How does a small helical protein grip a surface crowded with negative charge? The target, a bacterial DUF7716 domain-containing protein, presents aspartates and glutamates interspersed with tyrosines and other uncharged side chains. A binder has to compensate for the water it strips from those acids while fitting the surface between them.

Target sequence: MLMMKSFNSINKLVDAFKEDLTIGEQICVYTKPNVDEFVLGQEYWIDDYPDIDDDDNEVFPSGVIGNHLVYLYSGQQFADVIGNVSEQKATATLSDYVAALNYYNQHDTFMDFSS

The starting minibinder, 94 residues long: MSRPRRLLQRLLIKFLPPEEVEEVVRRAEELPSEEERRDYLRERLEELFEEQRPRLARRMGREGVSEEELERLIREVIEDRVAMRLRLWRREGR

A model of the two together, with the target as the first chain:
């Protein structure tokens, strides 16, 4: 059972994924209502993927419900983007990762970086 | 378009048991070339999705997703998962 954690900045999460992309199989990223992107300095939460009930409805973690949070990003998609950016640009900055995460969230495709 | 894909990705982590996916990955790792590992992984993941397709079609249909759109989304998700595993293997020198 994963415990909910909050982040003041996304940098630690990005660094964790850069070390081990399989973290994406365990967690989703959640946020406050009306927040729909990653912004440096904002607070985000991690918790489990929703469970699936007998009617195939999503049952979000109790911490997500209790803190009135909403889904922002799956861990698997987060991992895909982190891996893609790292492959394109070995010198990628935190800002590059954030831009790429938001780009994928808006366009359902990976952001291209100049080489 | 991002809304249906996001839902599919969340559903798949639960619909596809991790043990079955990990067994496919483990078997793919035994193959000697990247091309063989890619092709094996793609094909086996397609089989796992096929087992869940009626369930996914019903659930995604409740959100207005046609079977044609679901088929496209499934292909895209499979390709992303394959690409991630190839990325991981390349980091390990595979």
């Amino acid at each position: 059972m994963l415990m909910m954690k909050s982040f003041n900045s996304i940098n630690k999460l990005v660094d964790a994924f850069k070390e081990d992309l399989t973290i994406g199989e365990q967690i989703c990223v959640y946020t406050k209502p009306n927040v729909d992107e990653f912004v440096l300095g904002q607070e985000y939460w991690i918790d489990d993927y929703p469970d699936i009930d007998d009617d195939d409805n999503e049952v979000f973690p109790s911490g997500v419900i209790g803190n009135h949070l909403v889904y922002l990003y799956s861990g698997q998609q987060f991992a895909d983007v982190i891996g893609n950016v790292s492959e394109q640009k070995a010198t990628a900055t935190l800002s590059d990762y954030v831009a790429a995460l938001n780009y994928y969230n808006q366009h359902d495709t990976f952001m291209d970086f100049s080489s | 378009m991002s809304r249906p894909r996001r839902l599919l990705q969340r559903l798949l982590i639960k619909f596809l048991p991790p043990e079955e996916v990990e067994e496919v990955v483990r078997r793919a790792e035994e193959l000697p070339s990247e091309e063989e590992r890619r092709d094996y992984l793609r094909e086996r993941l397609e089989e796992l999705f096929e087992e869940q397709r009626p369930r996914l079609a019903r659930r995604m249909g409740r959100e207005g997703v046609s079977e044609e759109e679901l088929e496209r989304l499934i292909r895209e998700v499979i390709e992303d998962r394959v690409a991630m595993r190839l990325r991981l293997w390349r980091r390990e020198g595979r």

All structures here are computed, and every effect on binding is a prediction rather than a measurement. Each round mutates the incumbent, the best design so far. Residues belong to the binder unless marked as the target's.

In round 1, what follows from Arg5 to Asn and Gln9 to Glu in helix 1, with Arg81 to Lys in helix 4?

Result: Predicted binding is reduced, and the starting design stays. Asn5 hydrogen-bonds to target Asp108 instead of target Tyr104, Glu9 loses the hydrogen bond to target Gln77, and Lys81 only grazes target Gln76. The added negative charge probably suits this acidic site poorly, though no mutation is isolated.

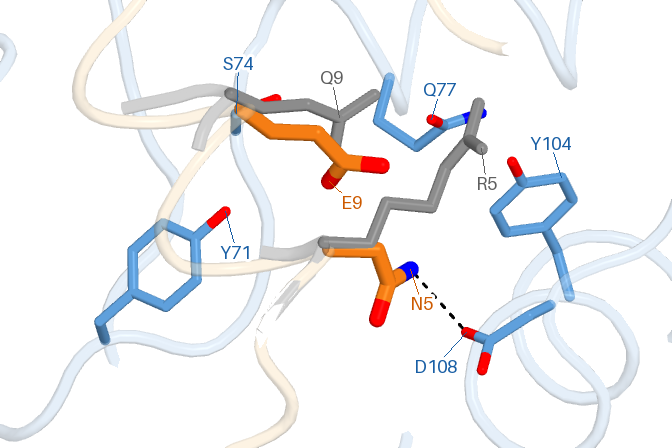
Gln9 to Glu and Arg5 to Asn near target Gln77, Tyr104 and Asp108, with old side chains gray, new ones orange and target residues blue. These views use one predicted model apiece and draw its polar contacts as dashes; the text goes by what most predictions agree on, which may be fewer bonds.

What does Arg6 to Tyr, in helix 1, do in round 2?

Result: It is predicted to impair binding and is dropped. Tyrosine keeps the hydrogen bond to target Asn105 but gives up arginine's contact with target Tyr71. A flexible, charged side chain may span those two residues better than a rigid ring.

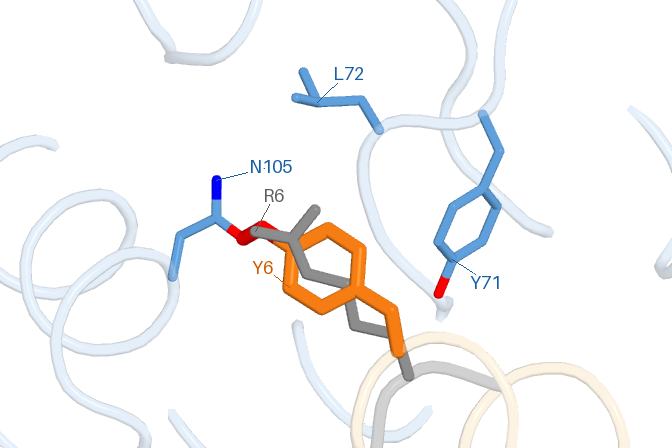
Arg6 to Tyr beside target Tyr71, Leu72 and Asn105.

How does round 3 fare with Lys14 to Tyr in helix 1, plus Arg55 to Tyr and Arg59 to Asn in helix 3?

Result: The set is predicted to destabilize the complex severely and is discarded. In the incumbent, Lys14 forms a salt bridge with target Asp51, while both arginines engage target Asp56. The variant cannot be placed reliably, so its contacts are unknown. Removing positive charges opposite this acidic stretch is a plausible cause.

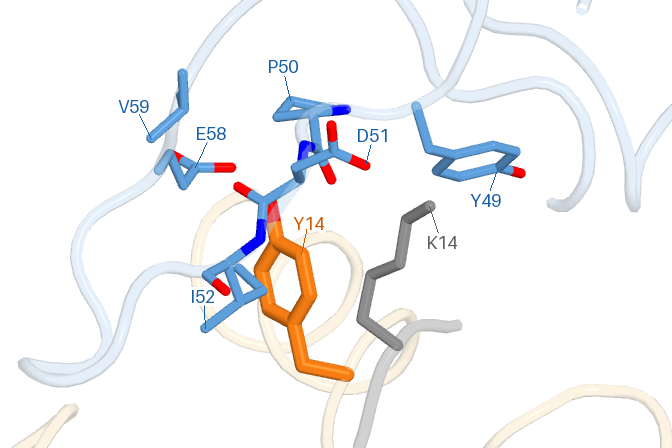
Lys14 to Tyr near target Tyr49, Asp51 and Ile52, with the variant laid onto the earlier design's pose.

Round 4 combines Ser2 to Thr in the opening loop with Arg81 to Ser and Arg87 to Asn in helix 4. What happens?

Result: Predicted binding is reduced, so the incumbent holds. Neither Thr2 nor Ser81 keeps a steady hold on the target. Asn87 still touches target Glu87, but without arginine's salt bridge or its contacts with target Gly83 and Asn84. Lost reach along helix 4 may be responsible.

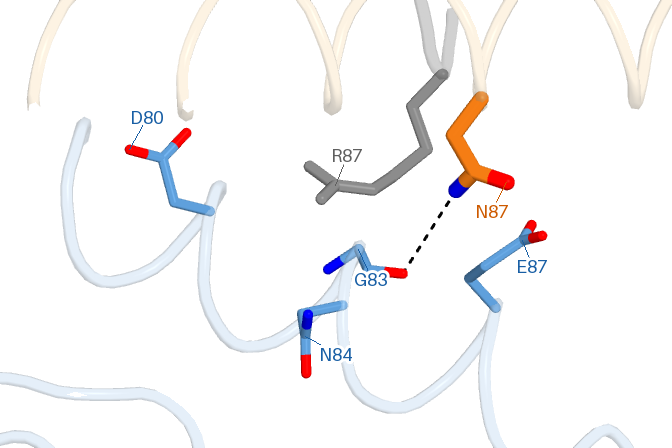
Arg87 to Asn facing target Gly83, Asn84 and Glu87.

What comes of Leu7 to Phe, Arg59 to Gly and Arg87 to His, in helices 1, 3 and 4, in round 5?

Result: Together they are predicted to impair binding greatly, and none is kept. Phe7 settles against target Glu58, but Gly59 loses the hydrogen bond to the backbone of target Asp56, and His87 offers target Glu87 a hydrogen bond in place of a salt bridge. Glycine may also loosen helix 3.

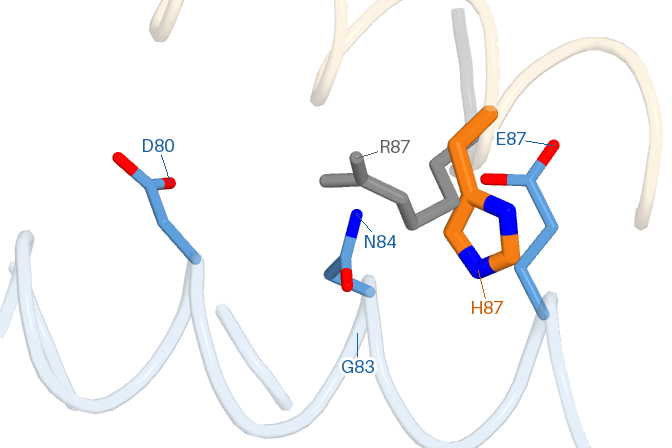
Arg87 to His near target Gly83, Asn84 and Glu87.

In round 6, what is the effect of Arg62 to Leu in helix 3?

Result: The mutation is predicted to destabilize the complex, so arginine stays. It hydrogen-bonds to target Asn57 and the backbone of target Asp55, whereas leucine finds no lasting partner. This polar loop appears to need a donor, which a hydrocarbon side chain cannot supply.

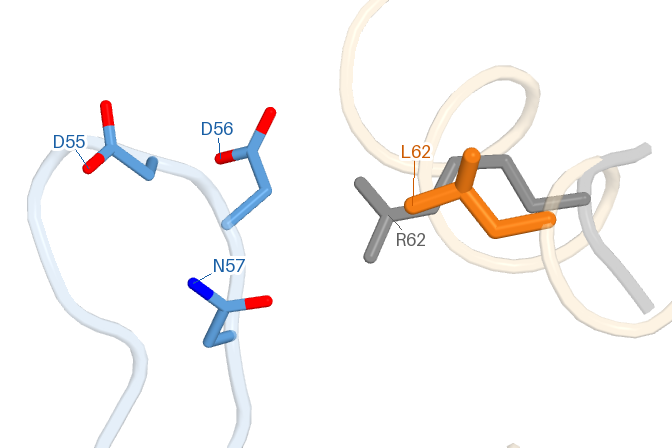
Arg62 to Leu beside target Asp55, Asp56 and Asn57.

What about Phe15 to Val, in helix 1, in round 7?

Result: Predicted binding is reduced, and Phe15 remains. Its ring rests against target Ile52, which the smaller valine apparently cannot reach. Leu11 picks up contact with that isoleucine, seemingly without making up the difference.

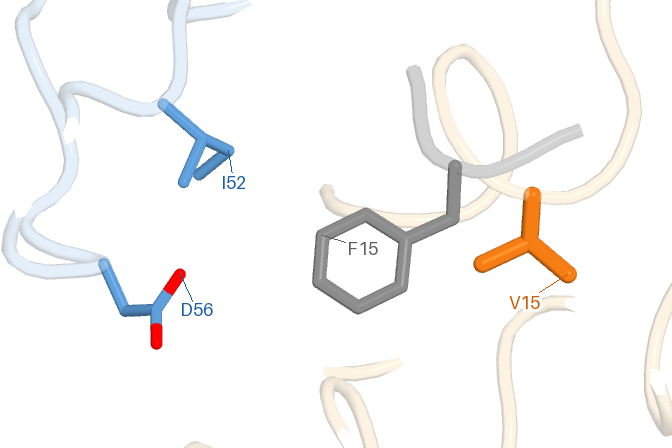
Phe15 to Val near target Ile52 and Asp56.

How does the complex respond to Arg10 to Lys, in helix 1, in round 8?

Result: Predicted binding is essentially unchanged, and the incumbent keeps its place. Lysine preserves the salt bridge with target Glu58 and the contacts with target Pro50 and Tyr71. Either side chain seems able to provide a long carbon stem tipped with positive charge.

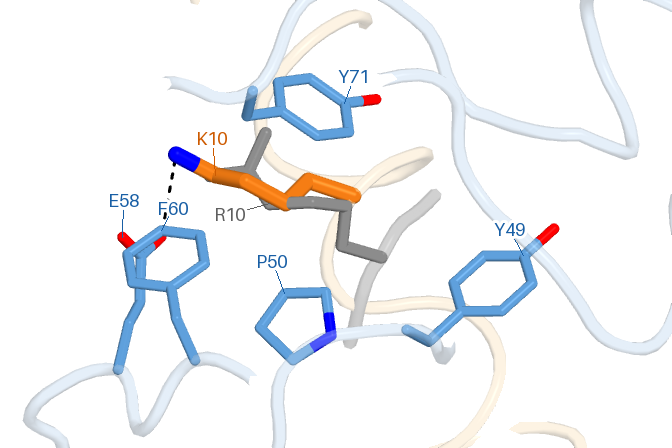
Arg10 to Lys among target Pro50, Glu58 and Tyr71.

Round 9 changes Asp80 to Asn, Arg81 to Lys and Arg87 to Leu, all in helix 4. What follows?

Result: The combination is predicted to improve binding and becomes the incumbent. The binder's Asp80 sits close to the target's own Asp80. Neutral asparagine removes that pairing of like charges, keeps the hydrogen bond to target Tyr104 and nestles against target Tyr104 and Phe110. Lys81 makes little contact, and Leu87 touches target Asn84 and Glu87 without the former salt bridge. Relief of repulsion is a likely explanation, but it is not tested separately.

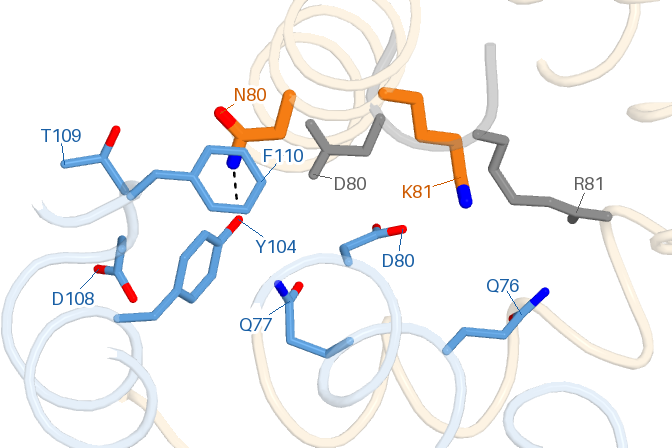
Asp80 to Asn and Arg81 to Lys near target Gln76, Asp80, Tyr104 and Phe110.

What does Ile13 to Thr, in helix 1, bring in round 10?

Result: Predicted binding is improved, and Thr13 is carried forward. Isoleucine lies against target Glu25, Tyr49 and Gln76, while threonine retains only the tyrosine. Nearby, Arg6 gains a hydrogen bond to the backbone of target Tyr71 and Gln9 gains one to target Ser74, although other hydrogen bonds disappear. The smaller, more polar residue may let helix 1 seat better.

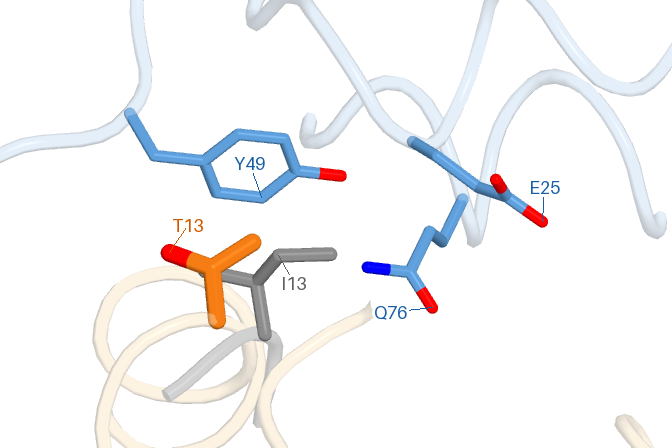
Ile13 to Thr beside target Glu25, Tyr49 and Gln76.

In round 11, how does Arg91 to Lys in helix 4 fare?

Result: It is predicted to impair binding and is left behind. Both side chains form a salt bridge with target Glu87. Met84 loses touch with target Ala79, but the contacts do not clearly explain the outcome.

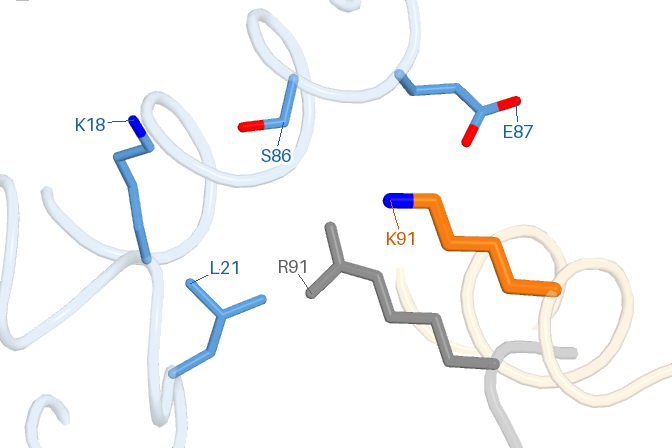
Arg91 to Lys near target Lys18, Leu21 and Glu87.

What happens in round 12, with Gln9 to Pro and Arg10 to Lys in helix 1 and Arg59 to Ala in helix 3?

Result: Predicted binding is sharply reduced, and the incumbent stands. The binder shifts: Pro9 loses the hydrogen bond to target Ser74, Lys10 lacks the salt bridge to target Glu58, and Ala59 touches target Asp56 without bonding to its backbone. Since Lys10 alone is tolerated in round 8, helix distortion by proline and the loss of Arg59 are likelier causes.

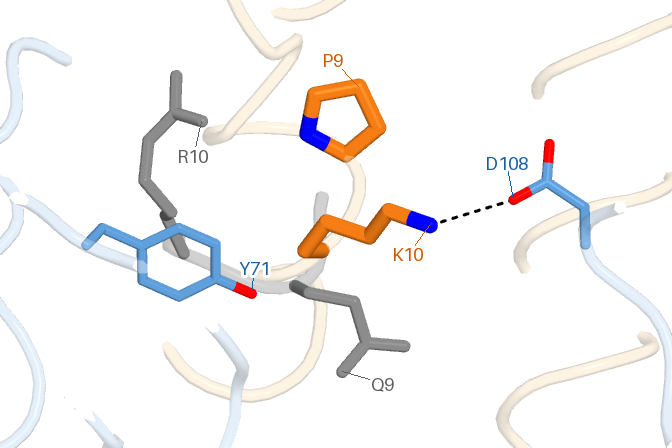
Arg10 to Lys and Gln9 to Pro with target Tyr71 and Asp108, the old binder laid onto the new pose.

What is the effect of Met84 to His, in helix 4, in round 13?

Result: It is predicted to destabilize the complex strongly and is not adopted. Methionine lies against nonpolar target Leu21 and Ala79, whereas histidine leaves them and hydrogen-bonds to target Asp80. That bond may be poor compensation for uncovering the hydrophobic patch.

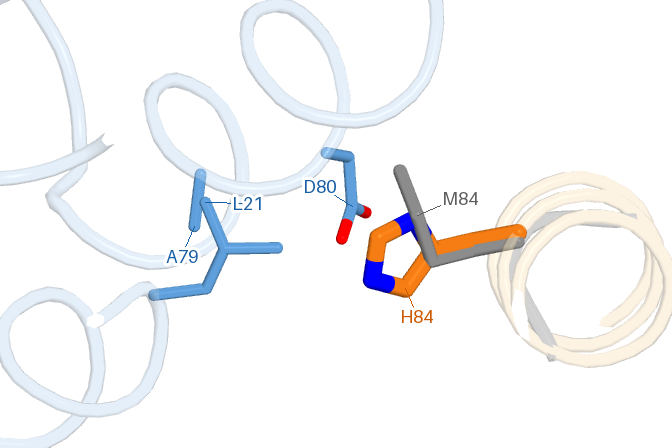
Met84 to His near target Leu21, Ala79 and Asp80, with the old binder laid onto the new pose.

Round 14 joins Gln9 to Gly in helix 1 with Lys81 to Arg and Met84 to His in helix 4. How does it turn out?

Result: The trio is predicted to stabilize the complex and becomes the incumbent. Gly9 gives up the hydrogen bond to target Ser74. Arg81 keeps lysine's hydrogen bond to target Gln76 and also leans against target Glu25 and Gln76. His84 now covers target Leu21 and Ala79 as well as target Asp80. The contrast with round 13 suggests that its fit depends on one or both accompanying mutations.

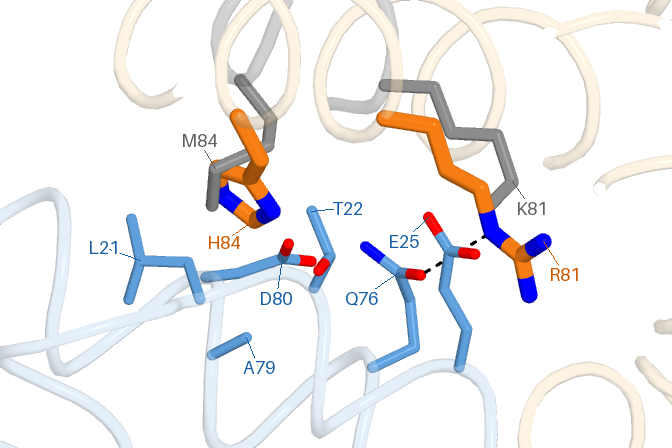
Met84 to His and Lys81 to Arg among target Leu21, Glu25, Gln76, Ala79 and Asp80.

In round 15, what comes of Arg10 to Ile and Leu12 to Met in helix 1, with Val21 to Arg in helix 2?

Result: Predicted binding is greatly reduced, and the set is rejected. Ile10 still contacts target Pro50, Phe60 and Tyr71 but cannot pair with the charge of target Glu58. Met12 loses leucine's hold on target Tyr49 and Gln76. These losses apparently outweigh a new salt bridge from Arg21 to target Glu25.

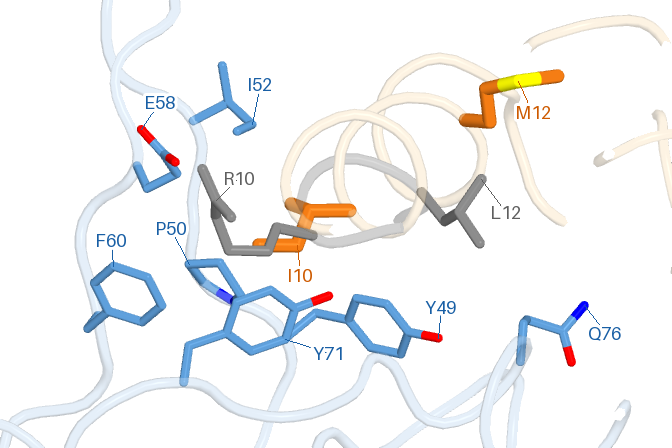
Arg10 to Ile and Leu12 to Met near target Tyr49, Pro50, Glu58, Tyr71 and Gln76.

What does round 16 yield with Pro18 to Gln in helix 2, plus Arg55 to Trp and Arg58 to His in helix 3?

Result: These mutations are predicted to impair binding, so the incumbent remains. Gln18 makes fuller contact with target Gln26, but both arginines' salt bridges to target Asp56 vanish. Trp55 hydrogen-bonds to that aspartate, and His58 has no steady partner. Weaker charge pairing is the probable cost.

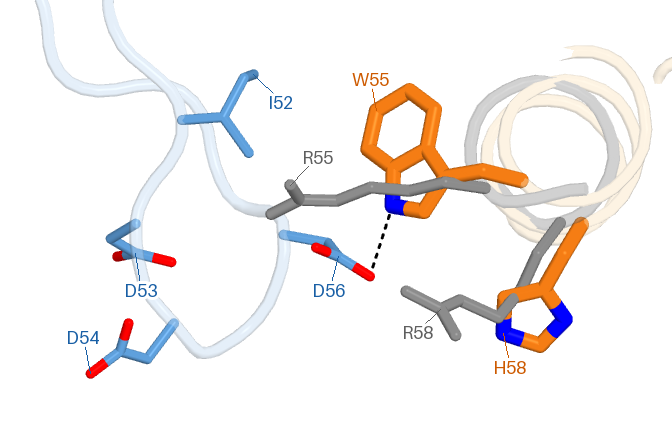
Arg55 to Trp and Arg58 to His beside target Ile52, Asp53 and Asp56.

Which design is best overall? It is the one from round 14, whose predicted binding is greatly improved over the start, with a confidently modelled interface. It carries Gln9 to Gly, Ile13 to Thr, Asp80 to Asn, Met84 to His and Arg87 to Leu, with Arg81 restored.

Its sequence: MSRPRRLLGRLLTKFLPPEEVEEVVRRAEELPSEEERRDYLRERLEELFEEQRPRLARRMGREGVSEEELERLIREVIENRVAHRLLLWRREGR

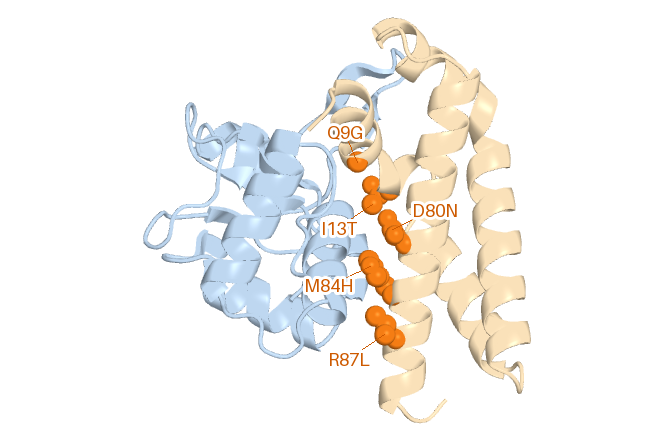
The whole final complex, with the target pale blue, the binder pale orange and side chains that differ from the start as orange spheres.

What does this target want from a binder? The predictions favor long, positive side chains along its acidic stretch: Arg55, Arg58, Arg59 and Arg62 around target Asp55 and Asp56, and arginine at position 10 against target Glu58, where lysine also serves in the starting design. Elsewhere on helix 1, they favor Arg6 beside target Tyr71, Leu12 and a small, polar Thr13 against target Tyr49, and phenylalanine over valine at 15.

On helix 4, the favored combination places neutral Asn80 opposite target Asp80, Arg81 against target Glu25 and Gln76, and a side chain at 84 that stays on target Leu21 and Ala79. Arginine is preferred to lysine at 91. The predictions argue against stripping charge from helix 3, placing acids near the target's acids or putting proline within helix 1, and His84 warns against judging a mutation apart from its companions.